# Minibinder design against OppF, trial by trial

The target is the oligopeptide transport ATP-binding protein OppF from Alphaproteobacteria.

Target sequence: MTDEVLLTARDIRRDFRVSAGFGRRMRTVSAVCGVSLDVKRGGVLGIVGESGCGKSTLAKIILGLDAPTGGEVLFQGRSLTEMDRKERARHIQPIFQDPYLSLNPRKRIDTIIGLPLRVAGMREGEIRQRVRDMMDLTGLPTRLAGAYPSQMSGGQRQRVAIARALISRPELVVCDEPTSALDVSIQAQILNLLQDLRRELGLTYVLISHNLAVVEHIATEVMVMNHGEVIEHRATEDLFAAPASAYTQMLLDSILTPEPDKGLPDISFTEA

Starting binder sequence, the first baseline: MTDEELDDILEYAAIYYGVPPAALAEGPLEAYEQLKALFEKNGDKDFTPEQKEQLLERIEELRNQ

Structure prediction before any mutation:
Amino acid sequence: MTDEVLLTARDIRRDFRVSAGFGRRMRTVSAVCGVSLDVKRGGVLGIVGESGCGKSTLAKIILGLDAPTGGEVLFQGRSLTEMDRKERARHIQPIFQDPYLSLNPRKRIDTIIGLPLRVAGMREGEIRQRVRDMMDLTGLPTRLAGAYPSQMSGGQRQRVAIARALISRPELVVCDEPTSALDVSIQAQILNLLQDLRRELGLTYVLISHNLAVVEHIATEVMVMNHGEVIEHRATEDLFAAPASAYTQMLLDSILTPEPDKGLPDISFTEA
Amino acid sequence: MTDEELDDILEYAAIYYGVPPAALAEGPLEAYEQLKALFEKNGDKDFTPEQKEQLLERIEELRNQ
Repeated sequence: MTDEVLLTARDIRRDFRVSAGFGRRMRTVSAVCGVSLDVKRGGVLGIVGESGCGKSTLAKIILGLDAPTGGEVLFQGRSLTEMDRKERARHIQPIFQDPYLSLNPRKRIDTIIGLPLRVAGMREGEIRQRVRDMMDLTGLPTRLAGAYPSQMSGGQRQRVAIARALISRPELVVCDEPTSALDVSIQAQILNLLQDLRRELGLTYVLISHNLAVVEHIATEVMVMNHGEVIEHRATEDLFAAPASAYTQMLLDSILTPEPDKGLPDISFTEA
Repeated sequence: MTDEELDDILEYAAIYYGVPPAALAEGPLEAYEQLKALFEKNGDKDFTPEQKEQLLERIEELRNQ
């Protein structure tokens, strides 16, 4: 086990000025309210909370897509502001939730996966070899290399998006609801793939999910957010066995007494 | 840069910024306006002035198709 820290967020704040819509008054909405965290190399930090808790805003800041109003993010001791986009993209890659929107429908799968390497100027022959290798790692049959996204299932499309994100061999992958648009049986397959790739490629994940069962399955540490603040940050086993906060206990109780599934299907590998 | 190279750069930037590639391929003006704004804000760090001009011109060409 390593305690090496790959990414540090220090007192991250993100404020937005929005119209209240009632009388033209401007209000400040604090989406992230002084969040600090470390992401350990080789680990999986799960970030959980209800919709609107600030987790997606925090993810964008960690990716360097949105500048914080205050605080800073350090990657391997360097501020993200000292790195241009090309440099950040070599180290940190996102995986977003919707496999149907993530892929250019007018391109073949092999072309889609190879995009980061083409932009980096790699030779076509090397790109083809790297794409073939990554298709093997992500479980995409070679026969699909010439297929278009419309010929593929949601799970296959997500495997393509994962392959594209990983082909440049980033050190950190930020996954924003990576399975929420998929059927429950496919969700488990994608989570298992992400775990296998973490072990095989030495990856580090930040995984954002509203589904605590997903986080219990894959995360090594869990950070619970509410109203832009960190409620608690614990090792996964400790959090699920004995949460420190009544808010976390309430979230865990929803797993144990689920309502009829309207978009949050039970995940068979987790029965609390 | 060729049109193909410009299109690859634009698509990769869109993916990284969270602008859906499918939306760009379907041609809604909102996706191109978002991408244009992002390049105007950030392009000086990543691109020479000539490259930035080529990318912005290519965005406008694609928007008008």

Every structure and every outcome below is computed from modelled interfaces; none has been measured in an experiment.

1. Q: Position 17 of the binder lies in helix 1. What happens with the substitution Y to V at position 17?

A: This candidate is predicted to weaken binding, so the baseline stays as it is. Y17 packs against the target's L65, and V17 still does. The contact survives in kind, but valine is smaller than tyrosine and has no aromatic ring. A likely reason for the loss is that it covers less of L65.

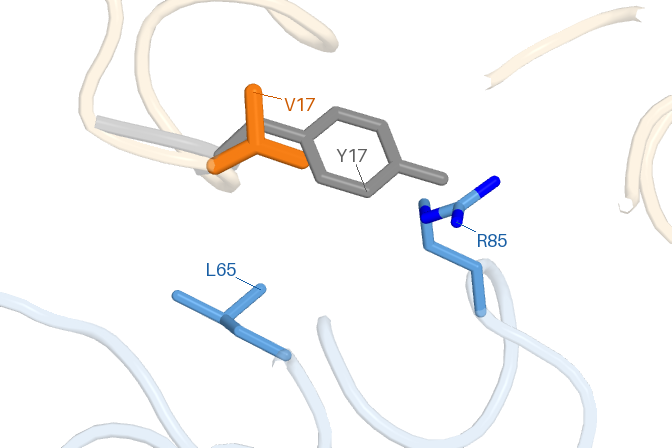
Y to V at position 17, with the old side chain in gray, the new one in orange and the target's L65 and R85 in blue. Each close-up shows one of several predicted models, with close polar atoms joined by dashes; only those that persist from model to model count as bonds in the text.

2. Q: One helical turn from D8, also in helix 1, sits E11. What does the substitution E to Y at position 11 do?

A: Predicted affinity is lower, and the baseline is kept. E11 forms a salt bridge with the target's K107, hydrogen-bonds to N104 and packs on N104 and L115. Y11 keeps only the packing on N104. The binder's D8 also loses its own salt bridge with K107. Tyrosine is neutral, so it cannot replace the charge pairing with the lysine, which probably explains much of the drop.

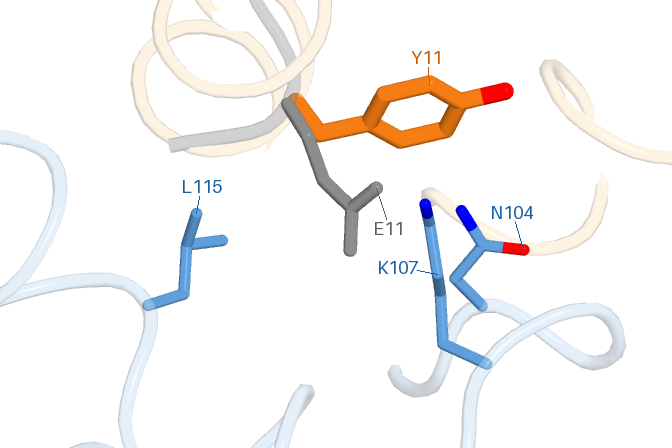
E to Y at position 11, shown with the target's N104, K107 and L115.

3. Q: A candidate combines three substitutions: E to L at position 11 and Y to E at position 17, both in helix 1, and D to Y at position 46 in helix 3. How does it compare with the baseline?

A: It is predicted to weaken binding severely, and the baseline does not change. In the baseline, E11 pairs with K107 and contacts N104 and L115, Y17 packs on L65, and D46 packs on R85 and hydrogen-bonds to its backbone. The model gives no reliable placement for the new side chains, so their contacts cannot be read. Two acids that face basic target residues are gone, which may contribute, but the three effects cannot be separated.

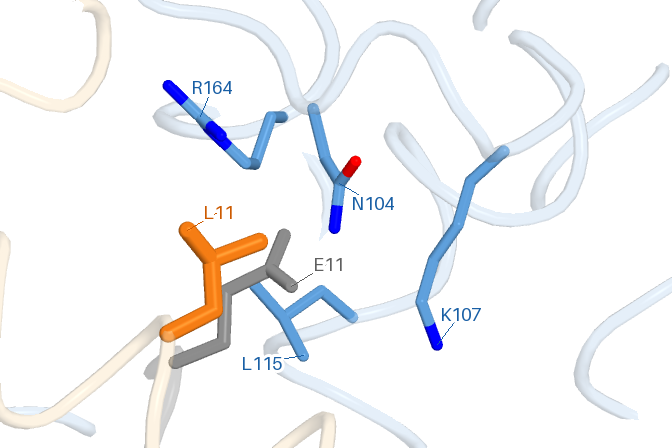
E to L at position 11, with the target's N104, K107, L115 and R164.

4. Q: Three helix 1 residues change together: D to Q at position 8, Y to I at position 12 and I to D at position 15. Is this candidate stronger or weaker?

A: Much weaker, according to the prediction, so the baseline remains. D8 makes salt bridges with the target's K107 and R118 and packs on L115. Y12 packs on L115, P116 and V119 and hydrogen-bonds to Q93, while I15 packs on R164. No trustworthy arrangement emerges for the replacements. Glutamine has no charge to offer K107 and R118, a plausible part of the loss, though the trial cannot say which substitution costs most.

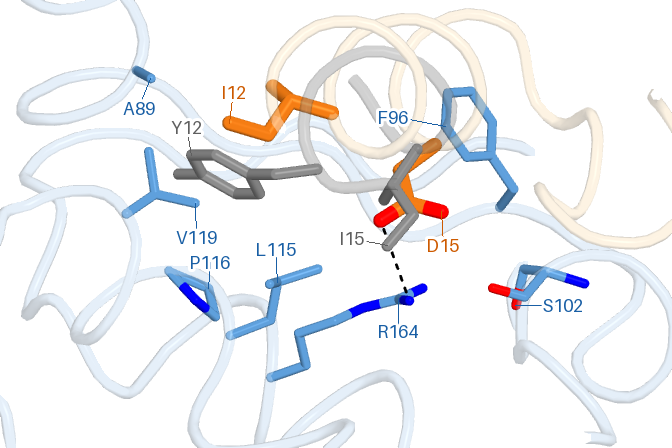
Y to I at position 12 and I to D at position 15, near the target's A89, F96, S102, L115, P116, V119 and R164.

5. Q: Now the substitutions are Y to I at position 16 in helix 1, P to S at position 21 at the start of helix 2, and D to W at position 46 in helix 3. What is the result?

A: The candidate is predicted to bind less strongly than the baseline, which is retained. Y16 hydrogen-bonds to the backbone of L63 and I92 and packs on L65, A89 and P94; I16 keeps only L65 and P94. S21 gains hydrogen bonds with L101 and S102 but no longer packs on N104. W46 still packs on R85 without the hydrogen bond D46 makes to its backbone. Losing an acid beside R85 may matter here, but the blame cannot be assigned to one position.

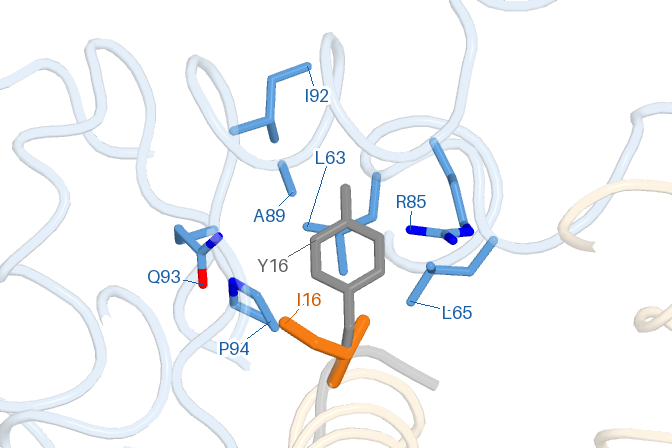
Y to I at position 16, with the target's L63, L65, R85, A89, I92, Q93 and P94.

6. Q: Helix 1 takes E to V at position 11 and I to Q at position 15, and the loop after it takes G to M at position 18. Does the interface tolerate this?

A: The prediction says no: binding is expected to be far weaker, and the baseline holds. E11 provides the salt bridge with K107 and the contacts with N104 and L115, I15 packs on R164, and G18 only grazes F96. None of the new side chains is placed with confidence. Valine cannot carry the charge that pairs with K107, which is one probable factor among three entangled changes.

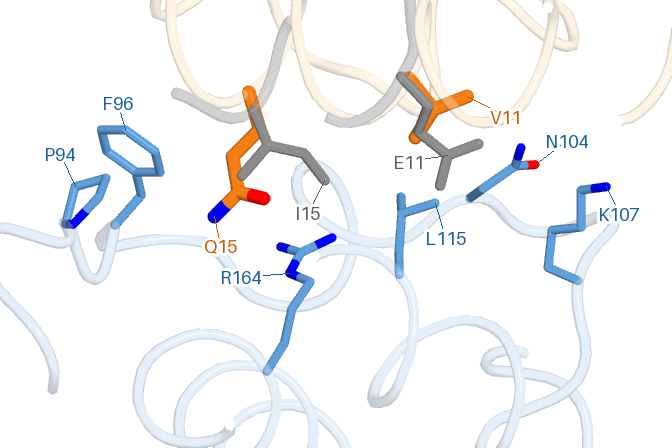
E to V at position 11 and I to Q at position 15, with the target's P94, F96, N104, K107, L115 and R164.

7. Q: Consider Y to Q at position 16 in helix 1, A to L at position 23 in helix 2, and R to K at position 63 in helix 4. Where does this candidate land?

A: It is predicted to strengthen binding and becomes the new baseline, with all three substitutions carried forward. Q16 gives up the tyrosine's backbone hydrogen bonds and its packing on L65 and P94. It keeps A89, adds R85 and hydrogen-bonds to Q93. L23 lightly touches L101, where A23 touches nothing, and the binder's A25 now packs on R106. Position 63 contacts no target residue in either form. Leucine's larger nonpolar side chain may help near L101, but the gain belongs to the set.

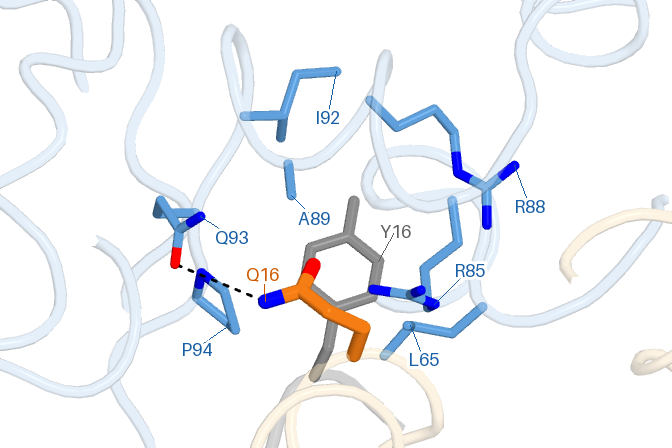
Y to Q at position 16, among the target's L65, R85, R88, A89, I92, Q93 and P94.

8. Q: In helix 3, position 42 makes no steady contact with the target. What does N to H at position 42 change?

A: Predicted affinity is essentially unchanged, and the baseline stays. H42 comes just within reach of the target's L65, where N42 has no lasting contact. So slight a touch probably adds too little to register.

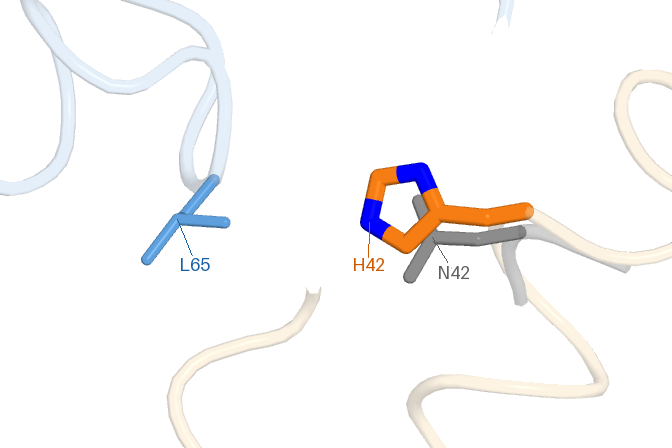
N to H at position 42, with the target's L65.

9. Q: Position 28 is in a binder loop away from the target. What follows from P to S at position 28?

A: Predicted affinity is higher, and this candidate becomes the baseline. Since it carries a single substitution, the gain can be credited to it. Yet neither P28 nor S28 touches the target. Elsewhere, L23 now packs properly on L101, while Q16 loses its packing on R85 and A25 loses R106. These mixed shifts do not clearly explain the improvement. Any influence of position 28 is presumably indirect.

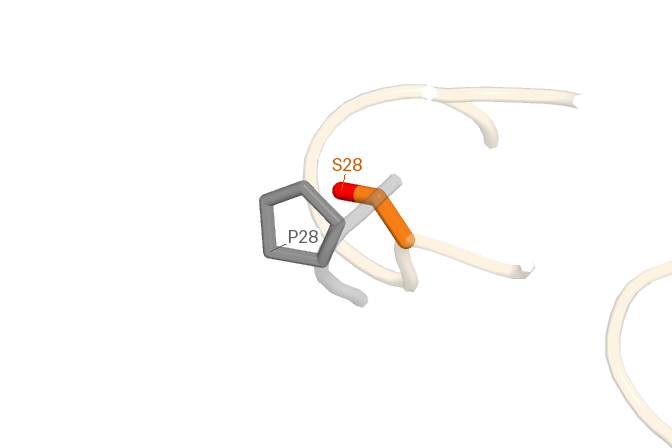
P to S at position 28, where no target residue is close enough to be drawn.

10. Q: The next substitutions are D to H at position 8 in helix 1, A to T at position 22 in helix 2, and K to V at position 41 in helix 3. Do they improve on the baseline?

A: No; the candidate is predicted to weaken binding, and the baseline is unchanged. H8 still packs on L115 and R118 but loses the salt bridges D8 makes with K107 and R118. T22 keeps A22's backbone pairing with L101 and adds hydrogen bonds to the backbone of Y100, L101 and L103. V41 drops a faint contact with D66, and L23 no longer packs on L101. The missing acid at position 8 is a likely contributor, and the extra hydrogen bonds evidently do not compensate.

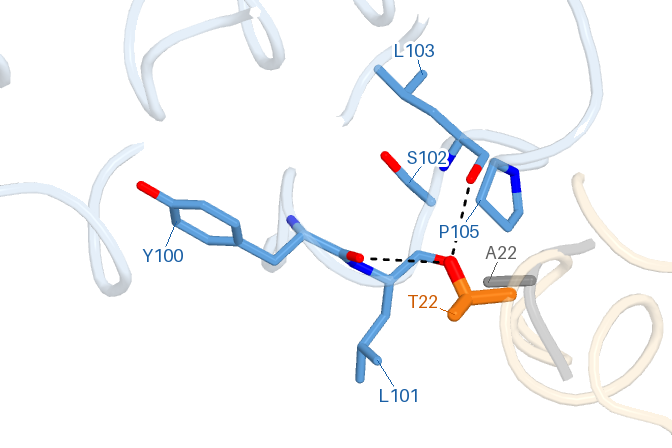
A to T at position 22, with the target's Y100, L101, S102, L103 and P105.

11. Q: What if E becomes L at position 11 in helix 1, A becomes S at position 22 in helix 2, and K becomes M at position 45 in helix 3?

A: Binding is predicted to be weaker, so nothing is carried forward. L11 retains the packing on L115 but loses N104 and the salt bridge with K107, and D8 loses its K107 salt bridge as well. S22 adds a hydrogen bond to the L101 backbone. M45 removes a positive charge that sits near R88 and makes only light contacts with M83, D84 and R88. The likeliest cost is the charge lost at position 11, in line with E to Y there, although three changes are mixed.

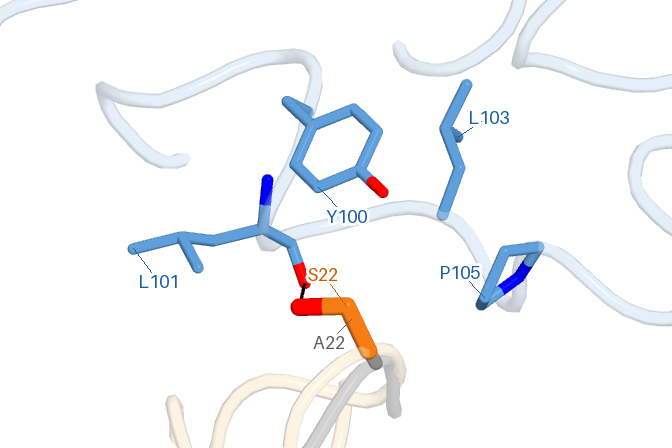
A to S at position 22, near the target's Y100, L101, L103 and P105.

12. Q: N to H at position 42 returns, now on a baseline that also carries S28. Is the answer different?

A: The prediction again shows no real change, and the baseline stays. This time the H42 side chain hydrogen-bonds to the backbone of the target's L65. One such bond at the edge of the interface may simply be worth little overall.

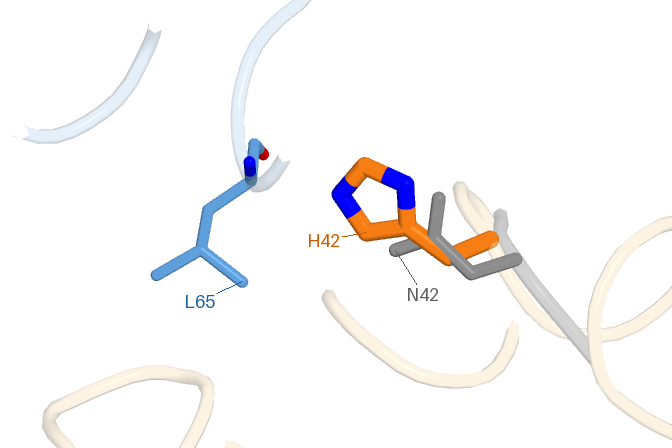
N to H at position 42 on the newer baseline, with the target's L65.

13. Q: The same N to H at position 42 is joined by D to N at position 3 and I to V at position 9, both in helix 1. What now?

A: Predicted affinity holds level, and the baseline is kept. Position 3 has no steady target contact before or after. I9 and V9 both skim V119, and H42 only brushes L65. Isoleucine and valine are similar nonpolar side chains, so a neutral result is unsurprising.

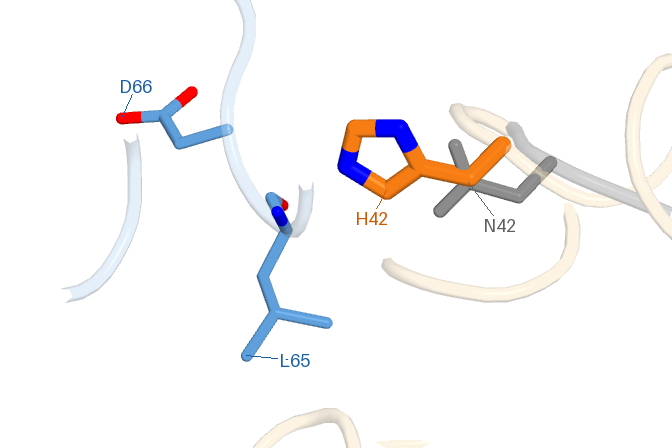
N to H at position 42, with the target's L65 and D66.

14. Q: N to H at position 42 now comes with F to I at position 39, also in helix 3, and Q to L at position 51 in helix 4. How does this candidate fare?

A: It is predicted to strengthen binding and replaces the baseline, so all three substitutions are kept. H42 lightly touches L65; positions 39 and 51 make no steady target contact in either form. N to H alone is neutral on the same baseline, so the gain seems to need F to I, Q to L or the combination. The contacts do not show why.

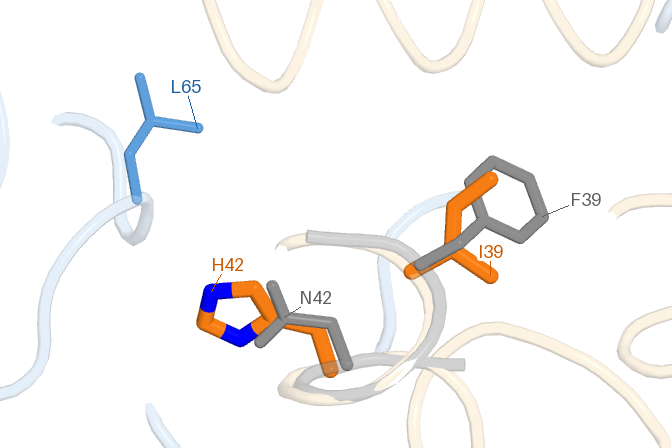
F to I at position 39 and N to H at position 42, with the target's L65.

15. Q: Helix 1 receives Q to L at position 16 and Y to H at position 17, and helix 2 receives E to R at position 26. Does the baseline change?

A: It does not; predicted affinity is about the same. L16 trades the hydrogen bond with Q93 for packing on P94. H17 packs on L65, which Y17 only skims in this baseline, and R26 just reaches L101. A25 gains packing on R106, while K45 loses its packing on D84. Small gains and losses may cancel.

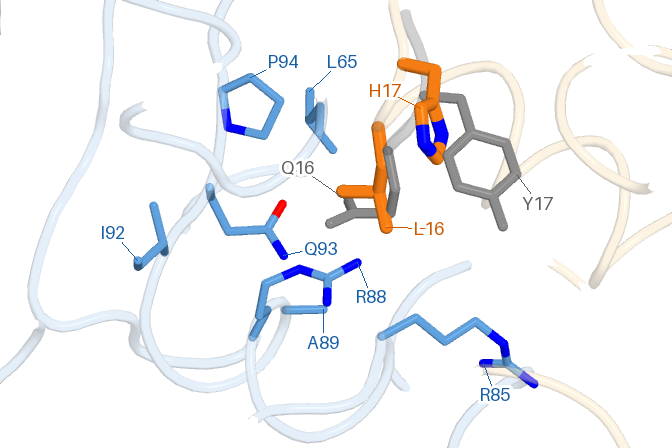
Q to L at position 16 and Y to H at position 17, among the target's L65, R85, R88, A89, I92, Q93 and P94.

The best design overall is the candidate from trial 14. It differs from the start by Q16, L23, S28, I39, H42, L51 and K63, and its predicted affinity is much higher than that of the starting design.

Final binder sequence: MTDEELDDILEYAAIQYGVPPALLAEGSLEAYEQLKALIEKHGDKDFTPELKEQLLERIEELKNQ

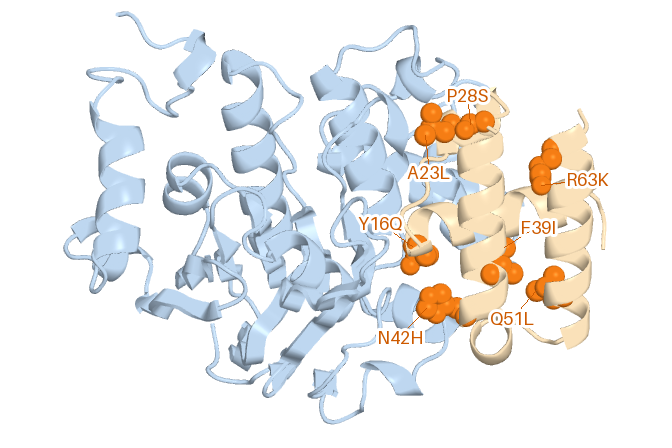
The whole final complex, with the target in pale blue, the binder in pale orange and the side chains that differ from the start as orange spheres.

What does this target want from a binder? The predictions favor acids at positions 8 and 11, facing the target's K107 and R118. The evidence is clearest at position 11, where E to Y alone lowers predicted affinity; every other loss of either acid comes in a weaker candidate with several changes. D46, beside R85 and R88, looks similar, but it is replaced only in mixed candidates.

Next to the acids, Y12 covers L115, P116 and V119 while bonding to Q93, and I15 packs on R164. Keeping an aromatic residue at 12 and a nonpolar one at 15 is the cautious choice, since they change only within much weaker combinations. Position 17 favors tyrosine over the smaller valine, and histidine is tolerated in one mixed candidate. Position 16 is more flexible: glutamine belongs to a stronger set, and leucine to a neutral one.

Around L101, compact or nonpolar residues suit P20, A22 and L23. Extra hydrogen bonds from threonine or serine at 22 do not rescue the candidates that carry them. Positions 28, 39 and 51 are a reminder that residues away from the target can accompany predicted gains that contacts leave unexplained. Above all, avoid giving up the negative charges that face the target's basic residues in exchange for neutral side chains.